# Fitting a nanobody to a bacteriocin immunity protein

A helical surface that mixes leucines and an isoleucine with acidic, basic and amide side chains poses a chemical problem: a binder has to cover the greasy parts while compensating polar groups for the water they lose. Here that surface belongs to a bacteriocin immunity protein from Lactobacillaceae, and the binder is a nanobody. Every structure and binding effect below is calculated, and none is measured.

Target sequence: MFKTADKRKYLLDFLEKHPNLNHDEKKVISDTINSLNEPKVLPYREMTAMTNELQKLSLYGKLSDDGKILLKQLNRSNWFFGLYYNIRFFG

Starting nanobody: QVQLQESGGGLVQAGGSLRLSCAASGRTSRILSVGWFRQAPGKEREFVATVLLETGSTVYADFVKGRFTLSRDNAKNMVYLQMNSLKPEDTAVYYCGASKLFTLNLSLSDIDYWGQGTQVTVSS

Co-folded model of the target and the binder:
């Protein structure tokens, strides 16, 4: 079972270790940190939404080297499939 | 919808100390970092120090490193700048700025909310 606190801590640690992320990347990640604080949030959905925003930055050539590291980590299949097995119904 | 109020400024002789406070009120739950900035007459507002509210990590501008200490009390929504060994060159209006970004590298454009400032005057 993935916990909201584990995802939030991961993002805080990433931002602190990577101070040279650009403004757009910092904003996408920081907005997600704040969304993960909301009651009844689904961490998988918030992390997926962040991943999609980072993929958009990549498409527009706005992803830094550190942003590419993050996106690569987020695309690891076992992280996504761990969240997937806890969702029994579509939608 | 976030209000910041600085306090603790005043007139002090060179070598003296002041403790500045930044009180945050309103919808503060989305604030992730706070910076102190200063503006002397005729000069651009310049970075002094940043604290990350979650972790307490700090960074200081080179010119104030070793003399100033930045801390926070999240329970009280307070950030403090202890300023020691003050010099006449430290004379400025000091502003706290709050940001929704989790970063130590705050620029002026990263600040979402500004306080009104508190005057620090250091006499020789």
């Amino acid at each position: 079972m993935f916990k909201t606190a584990d995802k939030r801590k991961y993002l805080l640690d990433f931002l602190e270790k990577h101070p040279n992320l650009n403004h757009d990347e910092k904003k996408v990640i920081s907005d997600t940190i704040n969304s993960l604080n909301e009651p009844k949030v689904l961490p998988y959905r918030e992390m997926t939404a962040m991943t999609n925003e980072l993929q958009k930055l990549s498409l527009y050539g706005k992803l830094s080297d550190d942003g590419k590291i993050l996106l690569k980590q987020l695309n690891r299949s076992n992280w996504f499939f761990g969240l997937y097995y806890n969702i029994r119904f579509f939608g | 919808q976030v209000q910041l109020q600085e306090s603790g400024g005043g007139l002090v002789q060179a070598g003296g100390s002041l403790r500045l406070s930044c009180a945050a009120s309103g919808r503060t739950s989305r604030i992730l970092s706070v910076g102190w900035f200063r503006q002397a007459p005729g000069k651009e507002r310049e970075f002094v120090a940043t604290v990350l509210l979650e972790t307490g990590s700090t960074v200081y501008a080179d010119f104030v490193k070793g003399r100033f200490t930045l801390s926070r009390d999240n329970a009280k929504n307070m950030v403090y700048l202890q300023m020691n060994s003050l010099k006449p060159e430290d004379t400025a209006v000091y502003y706290c700025g709050a940001s929704k970004l989790f970063t130590l590298n705050l620029s002026l454009s990263d600040i979402d909310y500004w306080g009104q400032g508190t005057q620090v005057t250091v006499s020789s």

Numbering runs sequentially along each chain, without an antibody scheme. Each trial alters the baseline, meaning the best design so far, and substitutions are always in the nanobody.

## CDR3 against the target's helices

What follows from L to E at position 101 together with T to S at position 103? The leucine rests against target K26 and K27, while the threonine touches K26 and hydrogen-bonds to it. The pair is predicted to bind far worse, and no reliable pose emerges. Lost nonpolar contact with the lysine stems may contribute, but neither substitution can be blamed alone.

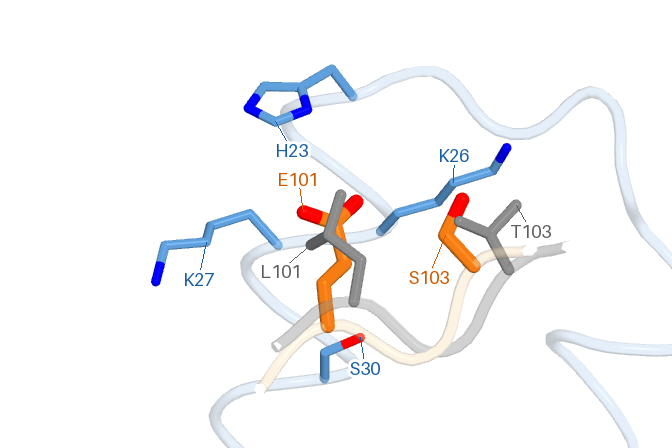
L to E at position 101 and T to S at position 103 near target K26 and K27, with old side chains gray, new ones orange and target residues blue. Throughout, dashed lines are the polar contacts of just the one model drawn; the description keeps to bonds found in a majority of the models.

How does T to L at position 103 fare, given the threonine's hydrogen bond to target K26? It is predicted to bind worse, with an uncertain placement. Leucine presumably suffers because it offers the lysine no polar partner.

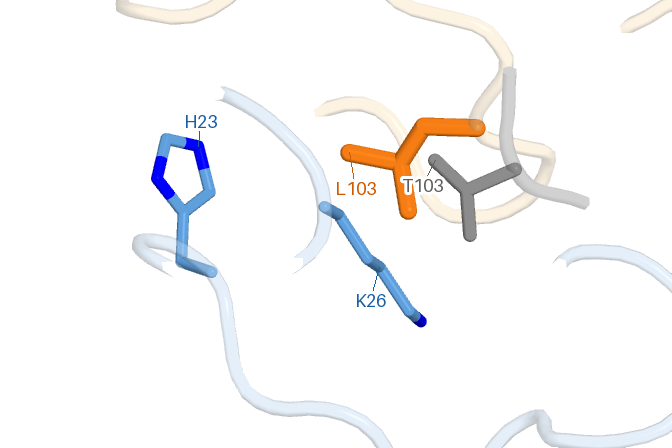
T to L at position 103, with target H23 and K26.

What about F to L at position 102? The ring lies against target L12 and L15, and its backbone hydrogen-bonds to target S30. The variant is far less likely to bind, by the model, which cannot place it with confidence. A smaller, branched side chain probably covers those leucines less well.

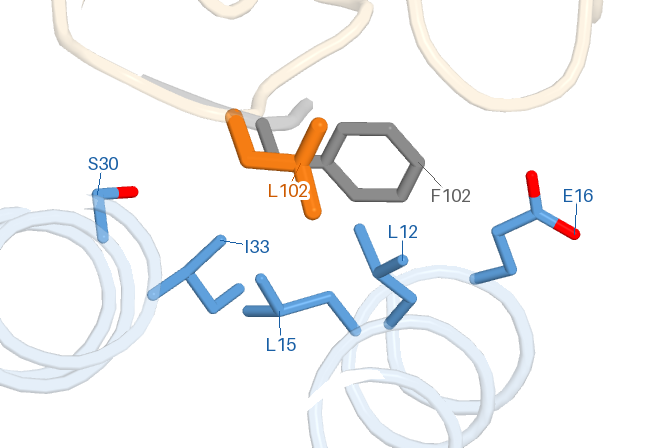
F to L at position 102, beside target L12, L15 and S30.

## Contacts across the three loops

In CDR1, L32 sits against target S30 and N34. What does L to W at position 32 do? It is predicted to be highly damaging and leaves the binding geometry unresolved. The bulky indole may not fit against the helix.

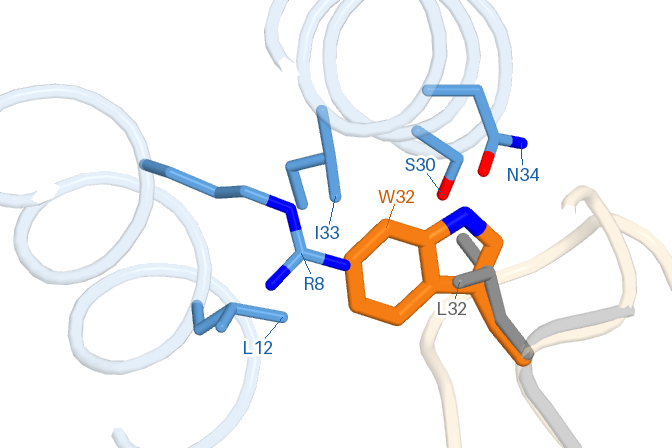
L to W at position 32, overlaid on the baseline pose near target S30, I33 and N34.

In CDR3, K100 only grazes target S30 and N34. How does the model respond to K to E at position 100? The variant is predicted to bind far worse and has no dependable pose. Such faint contacts do not explain the loss.

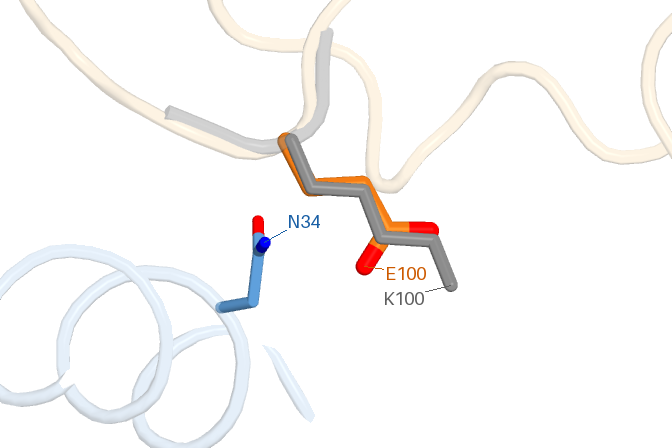
K to E at position 100, with target N34.

What happens with L to N at position 101, where leucine leans on target K26 and K27? Binding is predicted to be much worse, with no settled arrangement. Lysine has a long hydrocarbon stem beneath its charge, and leucine likely suits those stems better than a polar side chain does.

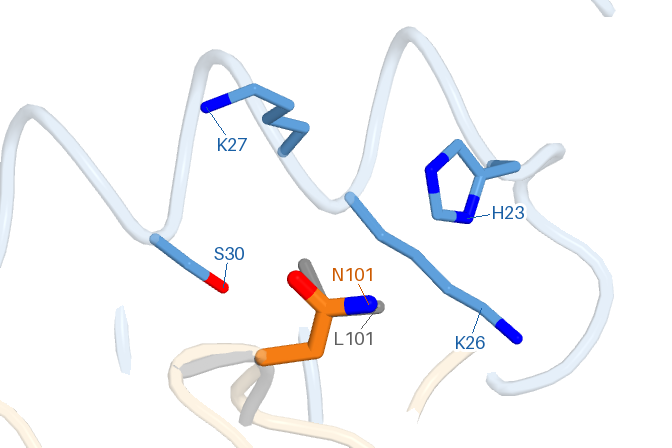
L to N at position 101, overlaid on the baseline pose beside target K26 and K27.

The nanobody's D110, also in CDR3, hydrogen-bonds to target H23. What is the effect of D to L at position 110? It is predicted to be very damaging, and the docking becomes uncertain. The likely cost is the bond to histidine, which a hydrocarbon side chain cannot make.

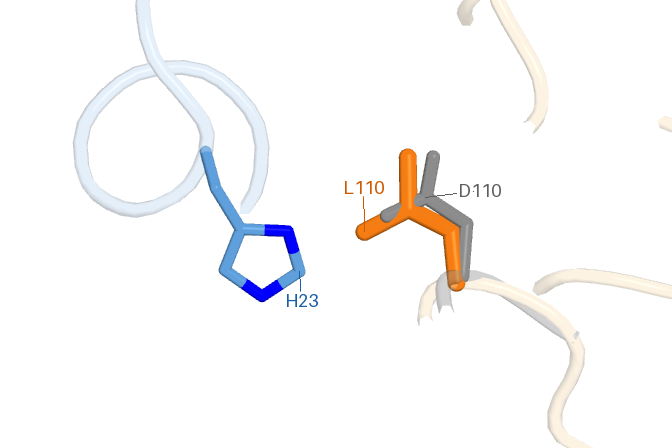
D to L at position 110, overlaid on the baseline pose with target H23.

What of N to Y at position 105, where asparagine just brushes target K26? This design is much less likely to bind, by the model, and lacks a convincing pose. The contacts give no clear reason, though a large ring could disturb the shape of CDR3.

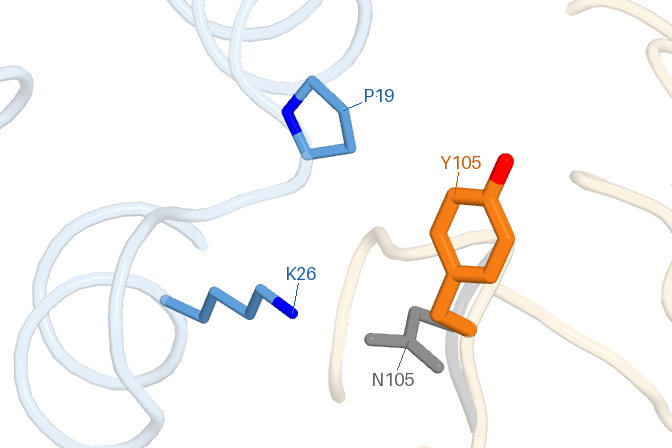
N to Y at position 105, overlaid on the baseline pose near target P19 and K26.

How does L to T at position 32 affect the leucine's fit against target S30 and N34? The nanobody is predicted to bind far worse and cannot be placed reliably. Since both a larger and a smaller residue lose, leucine's size and shape seem well matched to this spot.

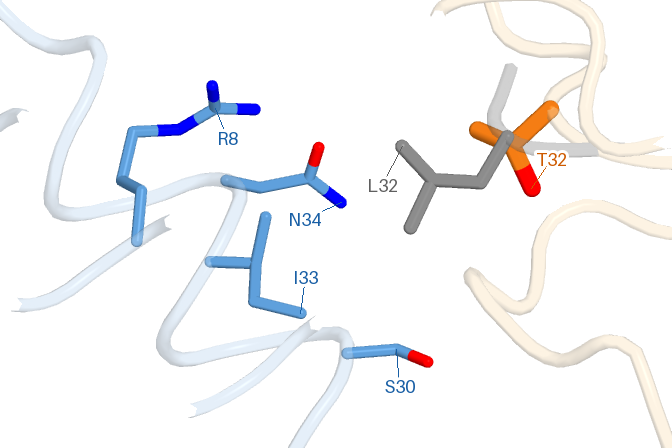
L to T at position 32, near target S30, I33 and N34.

In CDR2, S57 hydrogen-bonds to target E16. What comes of S to I at position 57? The substitution is predicted to be severely damaging, with no trustworthy pose. Isoleucine removes a hydroxyl and adds greasy bulk near a carboxylate, either of which might be responsible.

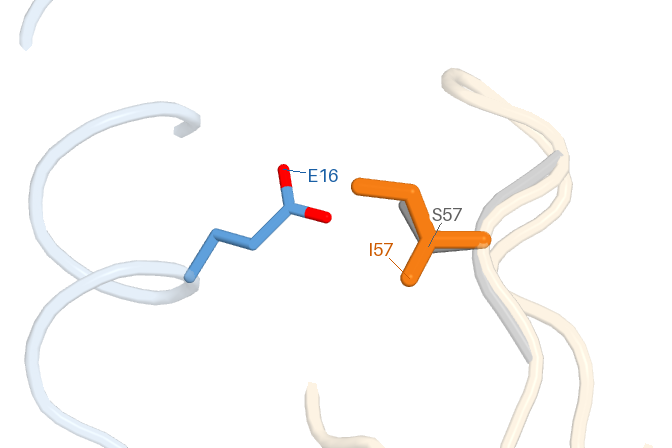
S to I at position 57, overlaid on the baseline pose with target E16.

Where does D to S at position 110 leave the design, given the aspartate's bond to target H23? It is predicted to bind much worse, and its placement is unclear. With serine and leucine both losing, the position appears to need aspartate's charge or reach, beyond mere polarity.

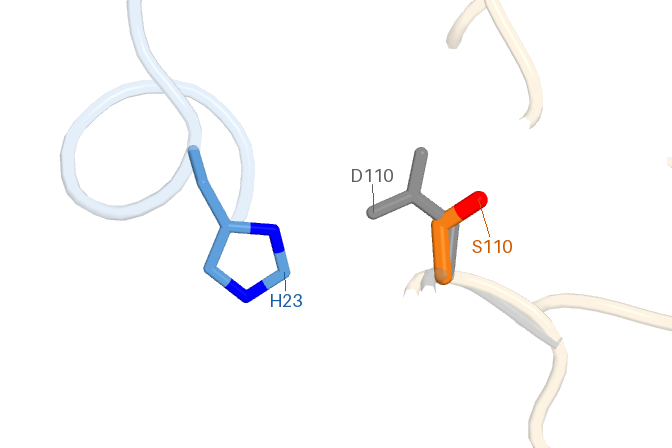
D to S at position 110, overlaid on the baseline pose with target H23.

## Around target K26, N34 and E16

The nanobody's T103 touches target K26 and hydrogen-bonds to it. What results from T to D at position 103? This variant is predicted to bind better and becomes the baseline. Aspartate stays against K26 and forms a salt bridge, so charge pairing is the probable benefit. Elsewhere, nanobody T55 now touches and hydrogen-bonds to target E16, nanobody L52 loses contact with E16, and the backbone of nanobody K100 bonds to target N34.

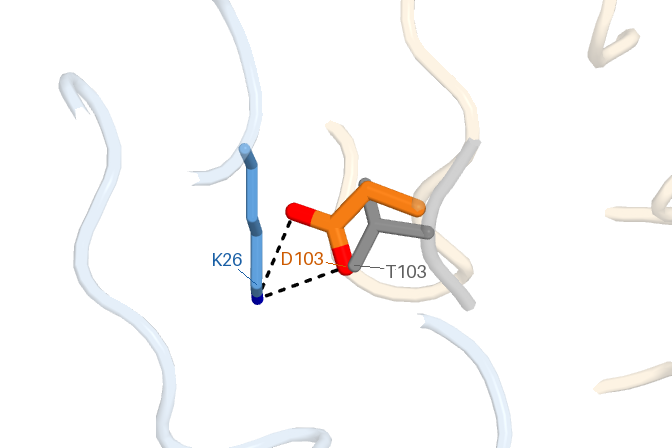
T to D at position 103, with target K26.

In CDR1, R30 makes a salt bridge with target E38 and lies against target N34, bonding to it through the backbone. How does R to N at position 30 compare? It is predicted to be advantageous and is carried forward. Asparagine keeps both N34 interactions but gives up the salt bridge. The contacts do not explain the gain, though a shorter side chain may be less costly to hold still.

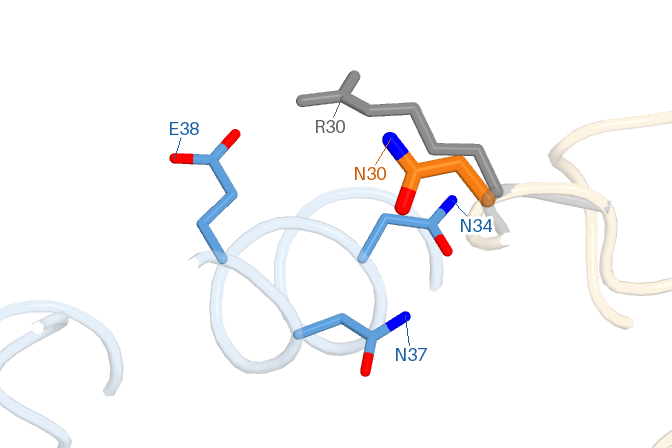
R to N at position 30, near target N34, N37 and E38.

What do T to N at position 55 and F to Y at position 102 do together? The threonine touches and hydrogen-bonds to target E16; the phenylalanine now covers target L12, L15 and E16, with its backbone bonded to target S30. The pair is more likely to bind, by the model, and both enter the baseline. Tyrosine keeps the old contacts and adds a hydrogen bond to E16. Nanobody N55 retains the bond to E16 without the close packing, while nanobody S57 loses its own bond. A hydroxyl-tipped ring plausibly suits leucines bordered by an acid, but the credit cannot be divided between the substitutions.

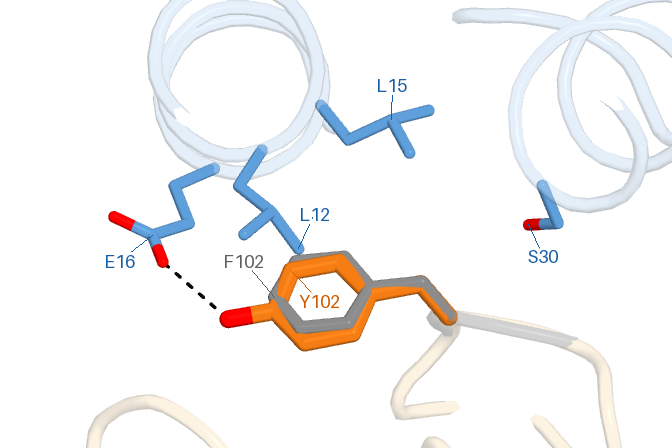
F to Y at position 102, among target L12, L15, E16 and S30.

## CDR1 and CDR3 side chains along the helical face

The nanobody's K100 now bonds to target N34 through its backbone. What does K to Q at position 100 bring? It is predicted to bind far worse. The bond disappears, and glutamine only skims target S30 and N34. As glutamate also loses here, lysine's charge or length may help position the loop.

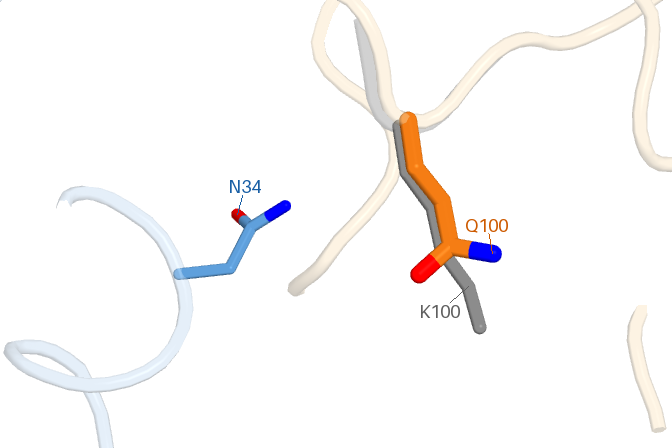
K to Q at position 100, with target N34.

In the current baseline, nanobody N30 touches target N34, bonds to it through the backbone and also hydrogen-bonds to target E38. What about N to S at position 30? It is predicted to be tolerated, with no clear gain, so asparagine stays. Serine keeps only the backbone bond, suggesting that the side-chain contacts add little.

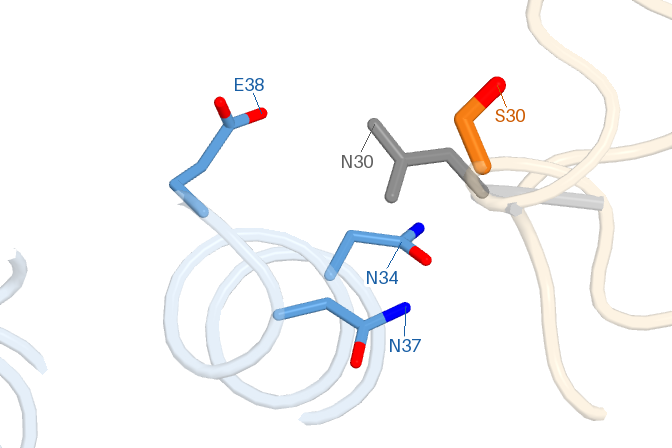
N to S at position 30, near target N34, N37 and E38.

How does D to P at position 103 fare, with aspartate lying against target K26 in a salt bridge? The design is far less likely to bind, by the model, and no firm pose is found. Proline removes the charge and constrains the backbone, and either could account for this.

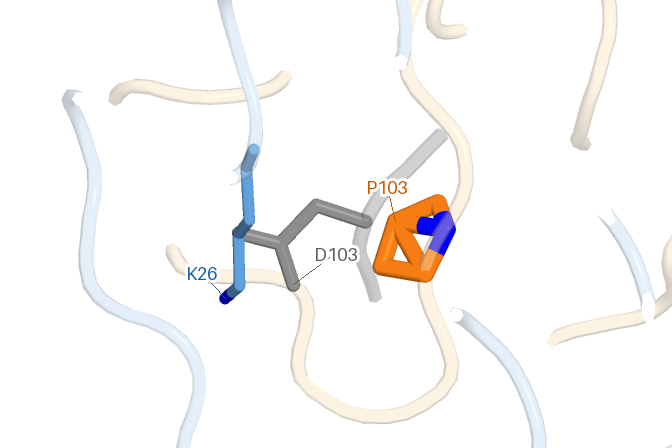
D to P at position 103, with target K26.

In CDR1, R27 currently forms a salt bridge with target E38. What follows from R to S at position 27? The variant is predicted to bind about as well, and the baseline keeps arginine. Serine makes no lasting target contact, so this bridge to a loop residue probably contributes little.

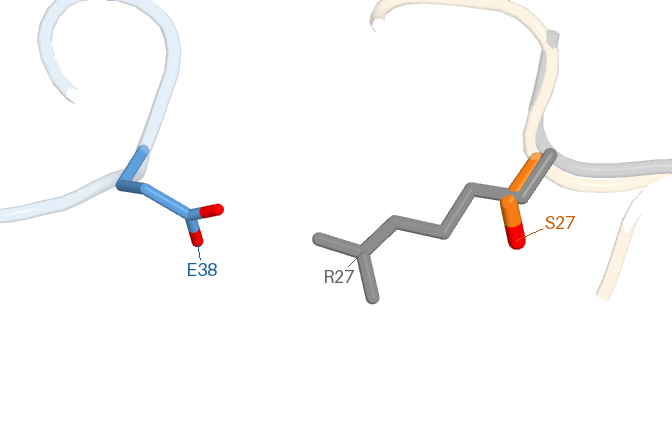
R to S at position 27, with target E38.

What happens with Y to S at position 102 plus D to E at position 103? Tyrosine covers target L12, L15 and E16 and bonds to E16 and, by its backbone, target S30; aspartate pairs with target K26. The combination is predicted to be highly damaging and yields no credible pose. Losing the ring would fit the earlier leucine result, but glutamate's extra length may also matter.

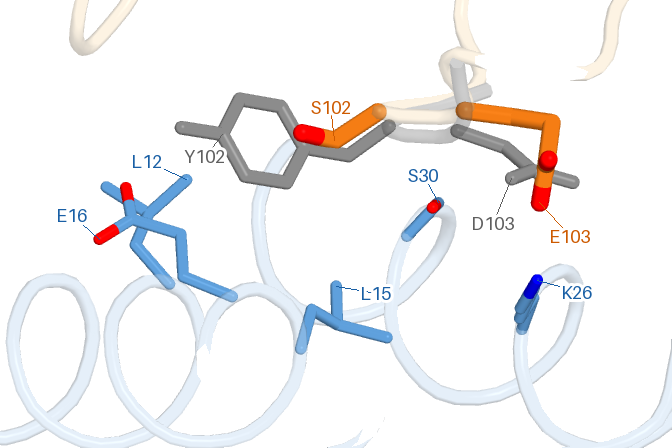
Y to S at position 102 and D to E at position 103, overlaid on the baseline pose near target L12, L15, E16 and K26.

## The whole interface

The best design carries R to N at position 30, T to N at position 55, F to Y at position 102 and T to D at position 103. It is predicted to bind far better than the starting nanobody, with a confidently modelled interface.

Final nanobody: QVQLQESGGGLVQAGGSLRLSCAASGRTSNILSVGWFRQAPGKEREFVATVLLENGSTVYADFVKGRFTLSRDNAKNMVYLQMNSLKPEDTAVYYCGASKLYDLNLSLSDIDYWGQGTQVTVSS

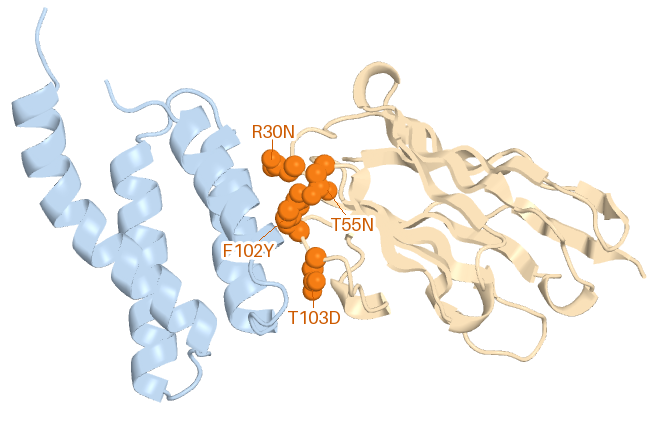
The final complex, with the target pale blue, the nanobody pale orange and side chains that differ from the start as orange spheres.

The predictions favor an interface built around CDR3: lysine at position 100 near target N34, leucine at 101 against target K26 and K27, an aromatic ring at 102 over target L12 and L15, and aspartates at 103 and 110 facing target K26 and H23. In CDR1, they favor leucine at 32 and a short polar residue at 30, while salt bridges to target E38 appear dispensable. Target E16 is met by hydrogen bonds from nanobody N55 and Y102, whose benefit is seen only jointly. Nanobody E54 pairs with target R8, but its importance is untested.

The predictions argue against shrinking the ring at 102, resizing 32, making 101 polar, or replacing K100 or D110. They also disfavor leucine or proline at 103, isoleucine at 57 and tyrosine at 105.